The target is a CoA-binding protein from Clostridia, with the sequence: MEDLIQQMLSKKVWAVIGSFSGEGKYAYKIFKNLKKLGYRVFPINPKIKNVDGDTCYPDLESLPQIPEVVNLVTPPQVTEKIVGECIRLGIKYIWMQPGAESERAIKTAQNAGLNVIHDACVYSLTR

The starting binder is a nanobody, numbered sequentially along its chain: QVQLQESGGGLVQPGGSLRLSCAASGTIRFIYNAGWYRQAPGKERELVASIFKDGDTNYAESVEGRFTISRDNVKNTLYLQMNSLKPEDTAMYYCRDVLSRSWGQGTQVTVSS

Co-folded model of the target and the binder:
């Protein structure tokens, strides 16, 4: 029996949404760790164009392919908006980092049939 | 207490071959995203090769065509076949699965004439 952590970490294409402005930012740390482990990782932030030489995209719709997992390192109200985008795009796996979750975001995703992690940290699992 | 054990390193001439092995014990398995990594002196640890749950592989550009990752789920062992070795491949080599949450001690590969 495979749990959601196992299911998501076996997926190859990820998006990480958050701040990449320095080594202290969890979205940046997660992006680096996932890349080092061989995942295809798209960084998403509307205010920057590059992260460590990789293209940074403004939103999920602009990605060159639909990611299998979306890792949210965002304030809860931004998370709520992005859950709606995930539903529209057919993205089925969402991983909300500690501090990114809200009861509304979790319920909206689960009611739409999405697989949601909201009580674990990608960074601590991948370091 | 030892959960990952790398072996098979050594001193080899340029153009030579080595086969690295990594045995896992306890609950560690090479199922989800298993890989070989290397670290040369003064450099960051880098991915050499990985193999995902579905069998898809990924190789660093510098080793593609020369190295082959494989696993044996019965023996719970991960392998790296290294052919056409170059001095630039000199490094400490490590294995990991994403869910092992730790690194082993590594095995040294030294390529020199």
């Amino acid at each position: 029996m495979e749990d959601l952590i196992q299911q998501m970490l076996s997926k190859k294409v990820w998006a990480v949404i958050g701040s990449f402005s320095g080594e202290g930012k969890y979205a940046y740390k997660i992006f680096k760790n996932l890349k080092k482990l061989g995942y295809r990782v798209f960084p998403i932030n509307p205010k920057i164009k590059n992260v460590d030489g990789d293209t940074c995209y403004p939103d999920l719709e602009s990605l060159p392919q639909i990611p299998e997992v979306v890792n949210l390192v965002t304030p809860p109200q931004v998370t709520e908006k992005i859950v709606g985008e995930c539903i529209r795009l057919g993205i089925k796996y969402i991983w909300m980092q500690p501090g990114a979750e809200s009861e509304r975001a979790i319920k909206t995703a689960q009611n739409a049939g999405l697989n949601v992690i909201h009580d674990a940290c990608v960074y601590s699992l991948t370091r | 207490q030892v959960q990952l054990q790398e072996s098979g390193g050594g001193l080899v001439q340029p153009g030579g071959s080595l086969r690295l092995s990594c045995a896992a014990s306890g609950t560690i398995r090479f199922i989800y995203n298993a890989g070989w990594y290397r670290q040369a002196p003064g450099k960051e640890r880098e991915l050499v090769a990985s193999i995902f749950k579905d069998g898809d592989t990924n190789y660093a550009e510098s080793v593609e065509g020369r190295f082959t990752i494989s696993r044996d789920n019965v023996k719970n062992t991960l392998y790296l076949q290294m052919n056409s070795l170059k001095p630039e491949d000199t490094a400490m080599y490590y294995c990991r699965d994403v869910l092992s949450r730790s690194w082993g001690q590594g095995t040294q590969v030294t390529v020199s004439s």

All structures and binding outcomes described here are computed predictions, not measurements.

The first variant changes binder lysine 53 to arginine and arginine 96 to glutamate, and is predicted to be strongly deleterious. In the starting design, which remains the baseline, Lys53 forms a salt bridge with target Glu2, and Arg96 hydrogen-bonds to the backbone of target Leu125 and Arg127. The variant has no reliable docked structure. A carboxylate may be unwelcome near those backbone oxygens, but this pair alone cannot separate the two effects.

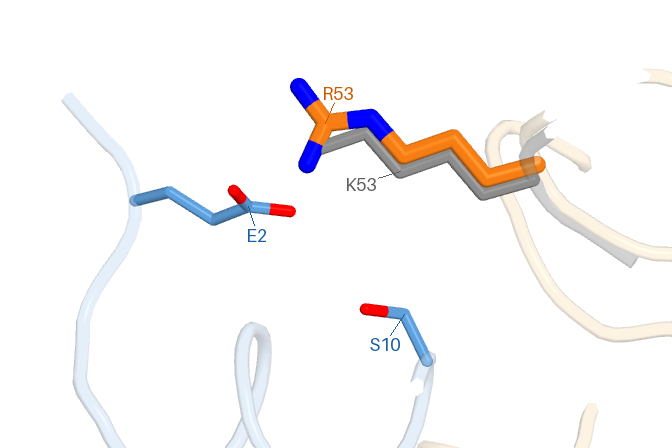
Lysine 53 to arginine, overlaid on the baseline pose, with the old side chain gray, the new one orange and target Glu2 and Ser10 blue. Throughout, dashed lines are the polar contacts of just the one model drawn; the text counts only contacts that most of the models share.

Changing phenylalanine 52 to tyrosine is predicted to be very harmful. Phe52, in CDR2, rests against target Lys12 and Tyr39, whereas the variant cannot be placed with confidence. The added hydroxyl may lack room or a hydrogen-bonding partner.

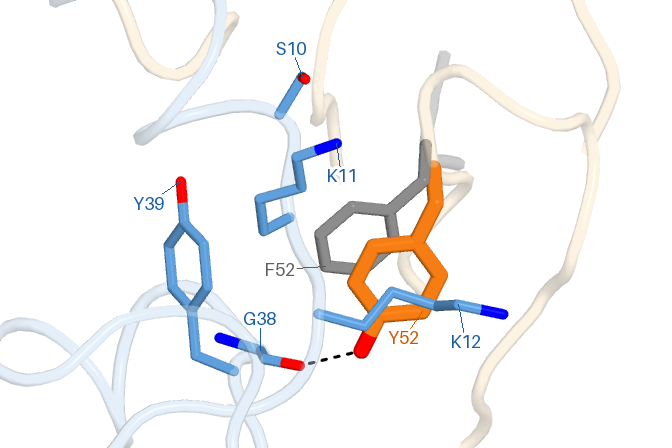
Phenylalanine 52 to tyrosine, beside target Lys12, Gly38 and Tyr39.

Substituting leucine 99 to histidine is predicted to be highly deleterious. Leu99, in CDR3, lies against Gln6 and Leu9 on a target helix. No dependable pose emerges with histidine, whose polar ring plausibly suits this patch less than an aliphatic side chain.

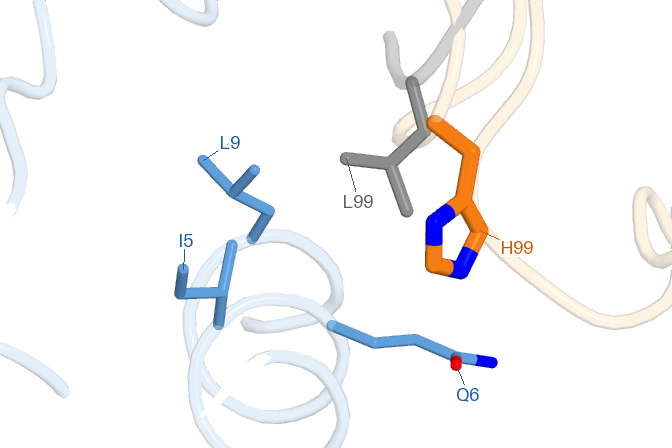
Leucine 99 to histidine, with target Ile5, Gln6 and Leu9.

On its own, lysine 53 to arginine is predicted to be beneficial, and it enters the baseline. Like lysine, Arg53 in CDR2 pairs with target Glu2 and contacts Ser10. The unchanged contacts do not explain the gain, although the guanidinium may engage the carboxylate more favorably. This result implicates glutamate 96 in the first variant's decline.

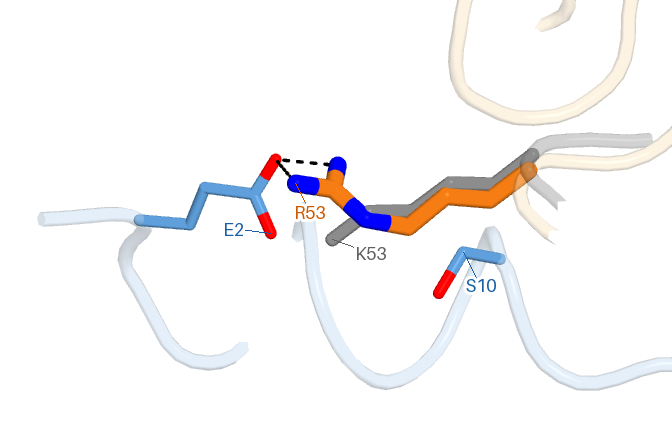
Lysine 53 to arginine, near target Glu2 and Ser10.

Together, tyrosine 32 to leucine and asparagine 58 to aspartate are predicted to be severely harmful. Tyr32, in CDR1, touches target Glu2, Gln6 and Ser10 and hydrogen-bonds to Gln6, while Asn58, in CDR2, bonds to the backbone of target Gly38. The variant's placement is uncertain. Neither new side chain normally donates a hydrogen bond, so either could be responsible.

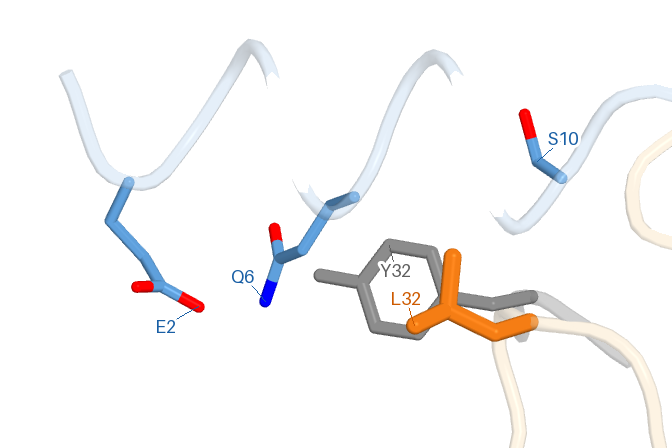
Tyrosine 32 to leucine, with target Glu2, Gln6 and Ser10.

A variant with isoleucine 31 to serine and asparagine 33 to phenylalanine is predicted to be strongly deleterious. Within CDR1, Ile31 has no persistent target contact, but Asn33 hydrogen-bonds to the target's Leu37 backbone and to Tyr39, against which it also rests. No convincing complex results, possibly because a bulky ring replaces that small polar group, though Ser31 may contribute.

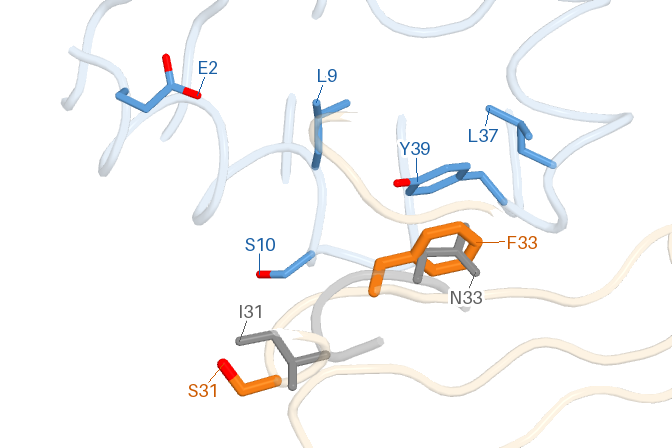
Isoleucine 31 to serine and asparagine 33 to phenylalanine, with target Glu2, Leu37 and Tyr39.

For tyrosine 32 to glutamine with asparagine 33 to serine, the predicted effect is very harmful. The binding mode becomes unresolved. Glutamine lacks the ring that covers target Gln6 and Ser10, and serine may be too short to bridge target Leu37 and Tyr39, so polarity alone seems insufficient for this pair.

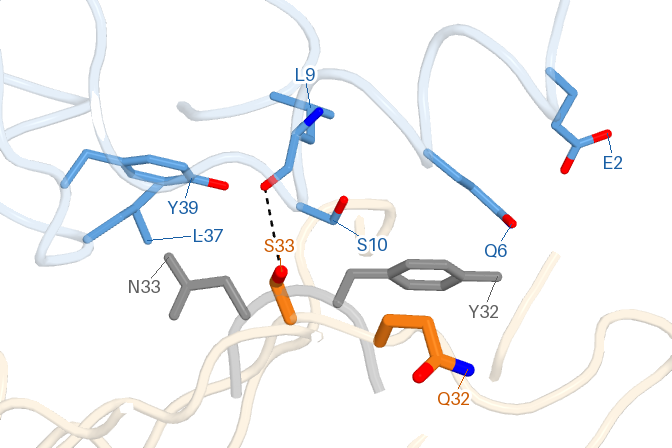
Tyrosine 32 to glutamine and asparagine 33 to serine, near target Gln6, Ser10, Leu37 and Tyr39.

Changing asparagine 33 to leucine is predicted to be highly deleterious. Leucine is similar in size but cannot make the side-chain hydrogen bonds to target Leu37 and Tyr39, and the variant does not dock reliably. This single substitution suggests that the amide itself matters.

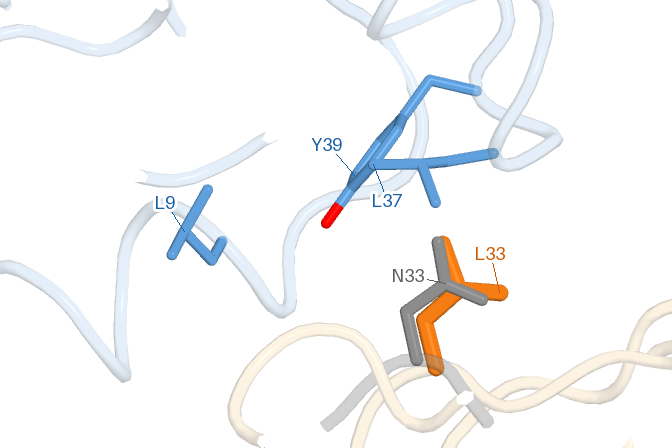
Asparagine 33 to leucine, beside target Leu9, Leu37 and Tyr39.

Combining tyrosine 32 to histidine with arginine 101 to valine is predicted to be severely harmful. His32 still touches target Gln6 but loses the hydrogen bond to it and the contacts with Glu2 and Ser10. In CDR3, Val101 gives up the contact Arg101 makes with target Leu125. Both smaller side chains cover less of the target, which may explain the decline.

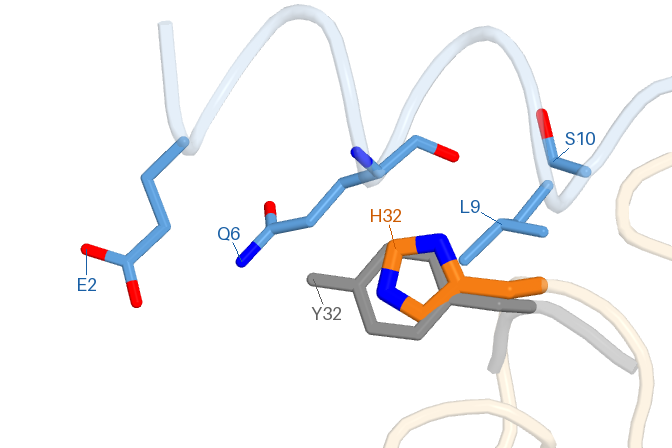
Tyrosine 32 to histidine, with target Glu2, Gln6, Leu9 and Ser10.

Substituting arginine 96 to lysine is predicted to be strongly deleterious. In the baseline, Arg96 of CDR3 leans on target Leu37 and hydrogen-bonds to the Arg127 backbone. Lys96 only grazes both, and binder Leu99 loses its contact with target Gln6. Positive charge alone apparently does not reproduce what arginine contributes.

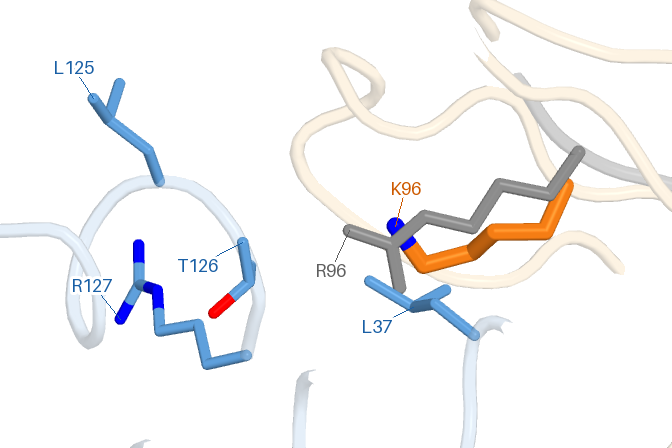
Arginine 96 to lysine, near target Leu37, Leu125 and Arg127.

Changing asparagine 58 to serine is predicted to be very harmful. The hydrogen bond to the backbone of target Gly38 disappears, and Ser58 finds no lasting contact in its place, probably because it is too short.

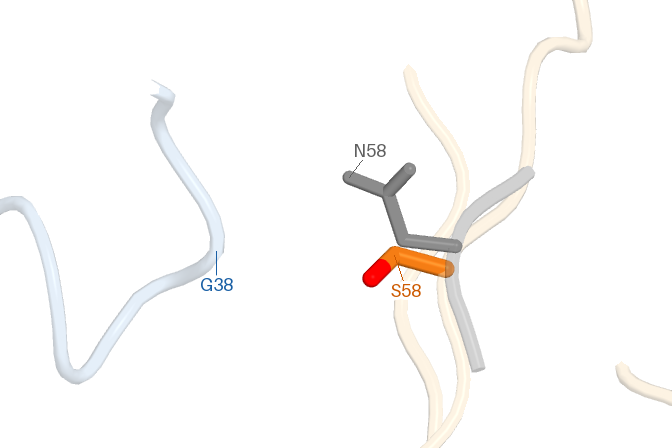
Asparagine 58 to serine, beside target Gly38.

Together, aspartate 56 to threonine and arginine 96 to asparagine are predicted to be helpful, and both join Arg53 in the baseline. In CDR2, Thr56 replaces a salt bridge to target Lys12 with a hydrogen bond while staying nestled against it, and binder Asp54 gains close contact with the same lysine. Asn96 has no consistent target contact, so lost arginine contacts cannot by themselves explain the Lys96 result. A better fit around target Lys12 may underlie the gain, but neither substitution is isolated.

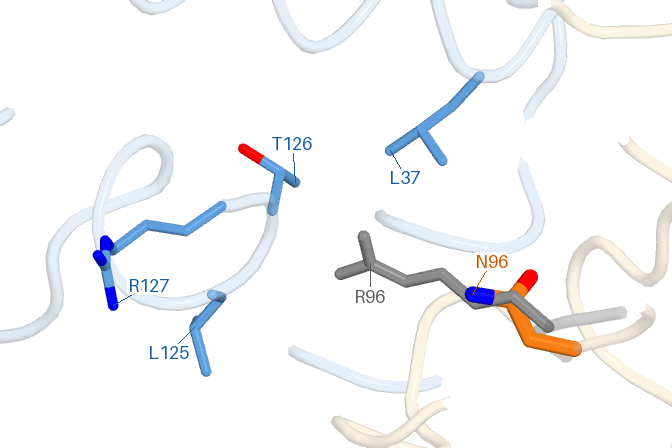
Arginine 96 to asparagine, with target Leu37, Leu125 and Arg127.

A variant with tyrosine 32 to aspartate and phenylalanine 52 to leucine is predicted to be highly deleterious. Baseline Tyr32 now hydrogen-bonds to target Glu2 and Gln6, and Phe52 lies across target Lys12, Gly38 and Tyr39. Without the two rings, no trustworthy pose remains. Reduced packing and repulsion between Asp32 and target Glu2 are both plausible causes.

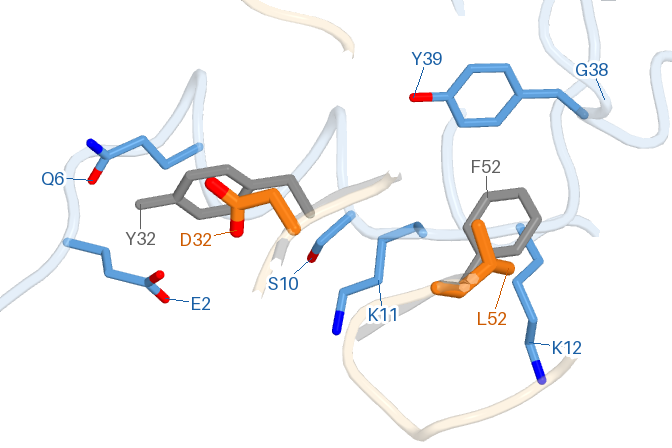
Tyrosine 32 to aspartate and phenylalanine 52 to leucine, overlaid on the baseline pose with target Glu2, Gln6, Lys12 and Tyr39.

Pairing asparagine 33 to valine with threonine 56 to aspartate is predicted to be severely harmful. The variant cannot be positioned reliably. Valine cannot reproduce the hydrogen bonds to target Leu37 and Tyr39 and is the likelier cause, since Asp56 pairs with target Lys12 in earlier baselines, but the effects are not separated.

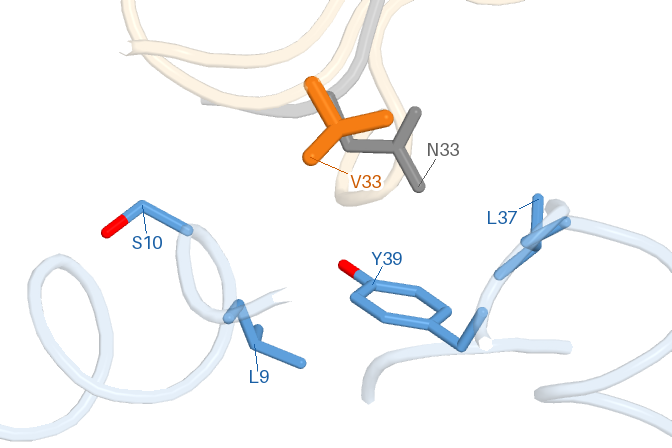
Asparagine 33 to valine, overlaid on the baseline pose near target Leu37 and Tyr39.

For serine 50 to arginine with phenylalanine 52 to tyrosine, the predicted effect is strongly deleterious. Ser50, in CDR2, only brushes target Leu37 and Gly38, and the variant has no well-defined pose. Arginine might crowd this spot, but Tyr52 alone is already unfavorable in the starting design and could account for the result.

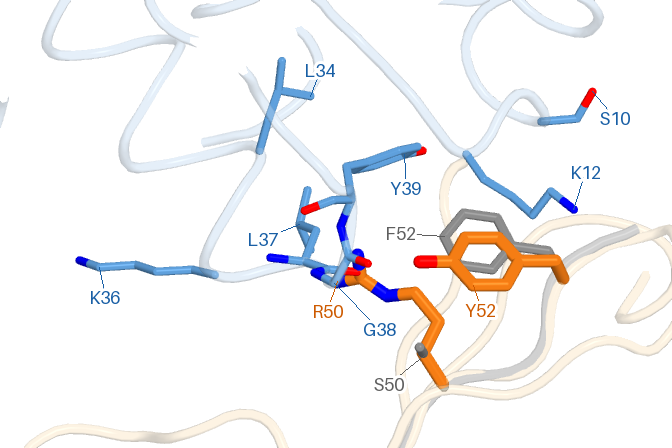
Serine 50 to arginine and phenylalanine 52 to tyrosine, overlaid on the baseline pose with target Lys12, Leu37, Gly38 and Tyr39.

Changing serine 50 to isoleucine and asparagine 58 to alanine is predicted to be very harmful. The docking is again uncertain. Alanine cannot supply the hydrogen bond to target Gly38, consistent with the Ser58 result, while any separate cost of the bulkier Ile50 is unknown.

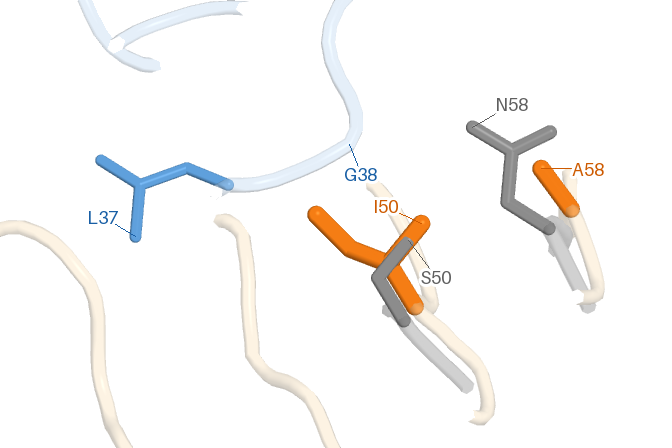
Serine 50 to isoleucine and asparagine 58 to alanine, beside target Leu37 and Gly38.

Combining tyrosine 32 to lysine with arginine 53 to lysine is predicted to be highly deleterious. Both baseline residues engage target Glu2 and Ser10, and the variant settles on no credible pose. Removing the ring and undoing the favorable substitution at position 53 may both contribute.

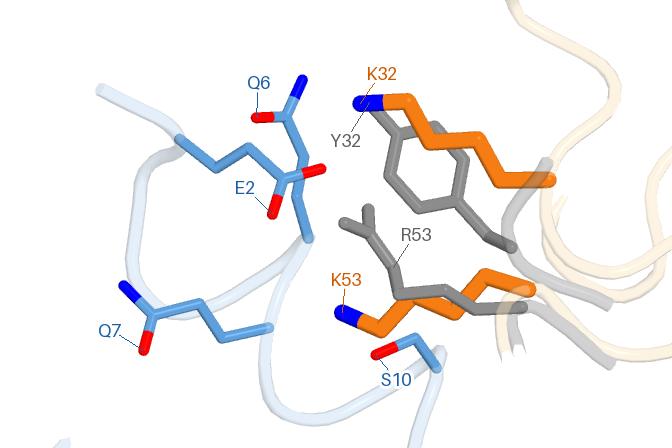
Tyrosine 32 to lysine and arginine 53 to lysine, overlaid on the baseline pose with target Glu2, Gln6 and Ser10.

The best design overall carries lysine 53 to arginine, aspartate 56 to threonine and arginine 96 to asparagine. Together these are predicted to be highly beneficial relative to the start, and the interface is modelled with confidence. Its sequence is: QVQLQESGGGLVQPGGSLRLSCAASGTIRFIYNAGWYRQAPGKERELVASIFRDGTTNYAESVEGRFTISRDNVKNTLYLQMNSLKPEDTAMYYCNDVLSRSWGQGTQVTVSS

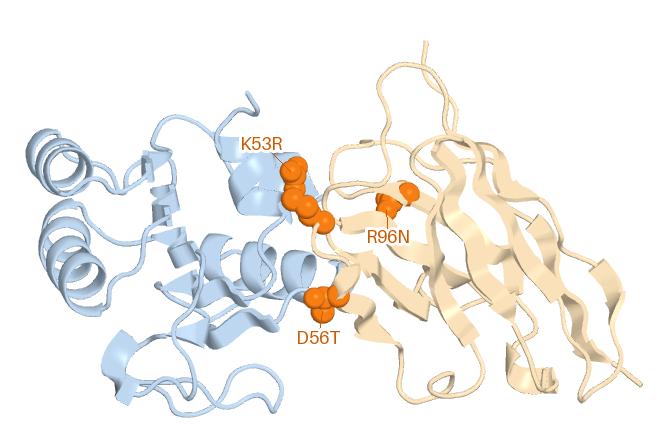
The whole final complex, with the target pale blue, the binder pale orange and the side chains that differ from the start as orange spheres.

For this target, the predictions favor a binder that combines close packing with well-placed hydrogen bonds. Along the target's N-terminal helix, they favor an aromatic hydrogen-bonding residue, Tyr32, against target Glu2, Gln6 and Ser10, and arginine over lysine at binder position 53, opposite Glu2. The binder's aliphatic Val98 and Leu99 cover target Leu9.

At target Leu37, Gly38 and Tyr39, the favored binder residues are the amides Asn33 and Asn58, both of which bond to backbone, and the plain aromatic ring of Phe52. Binder Asp54 and Thr56 surround target Lys12, and framework Glu44 pairs with target Lys36, although Glu44, Asp54 and Val98 are untested by substitution. Binder position 96 needs no direct contact when it is asparagine accompanied by Thr56.

The predictions disfavor a hydrophobic residue at binder position 33, a hydroxyl on the ring at 52, a shorter side chain at 58, lysine or glutamate at 96, and histidine at 99. Every replacement of Tyr32 or Ser50 also fares poorly, though always alongside another substitution.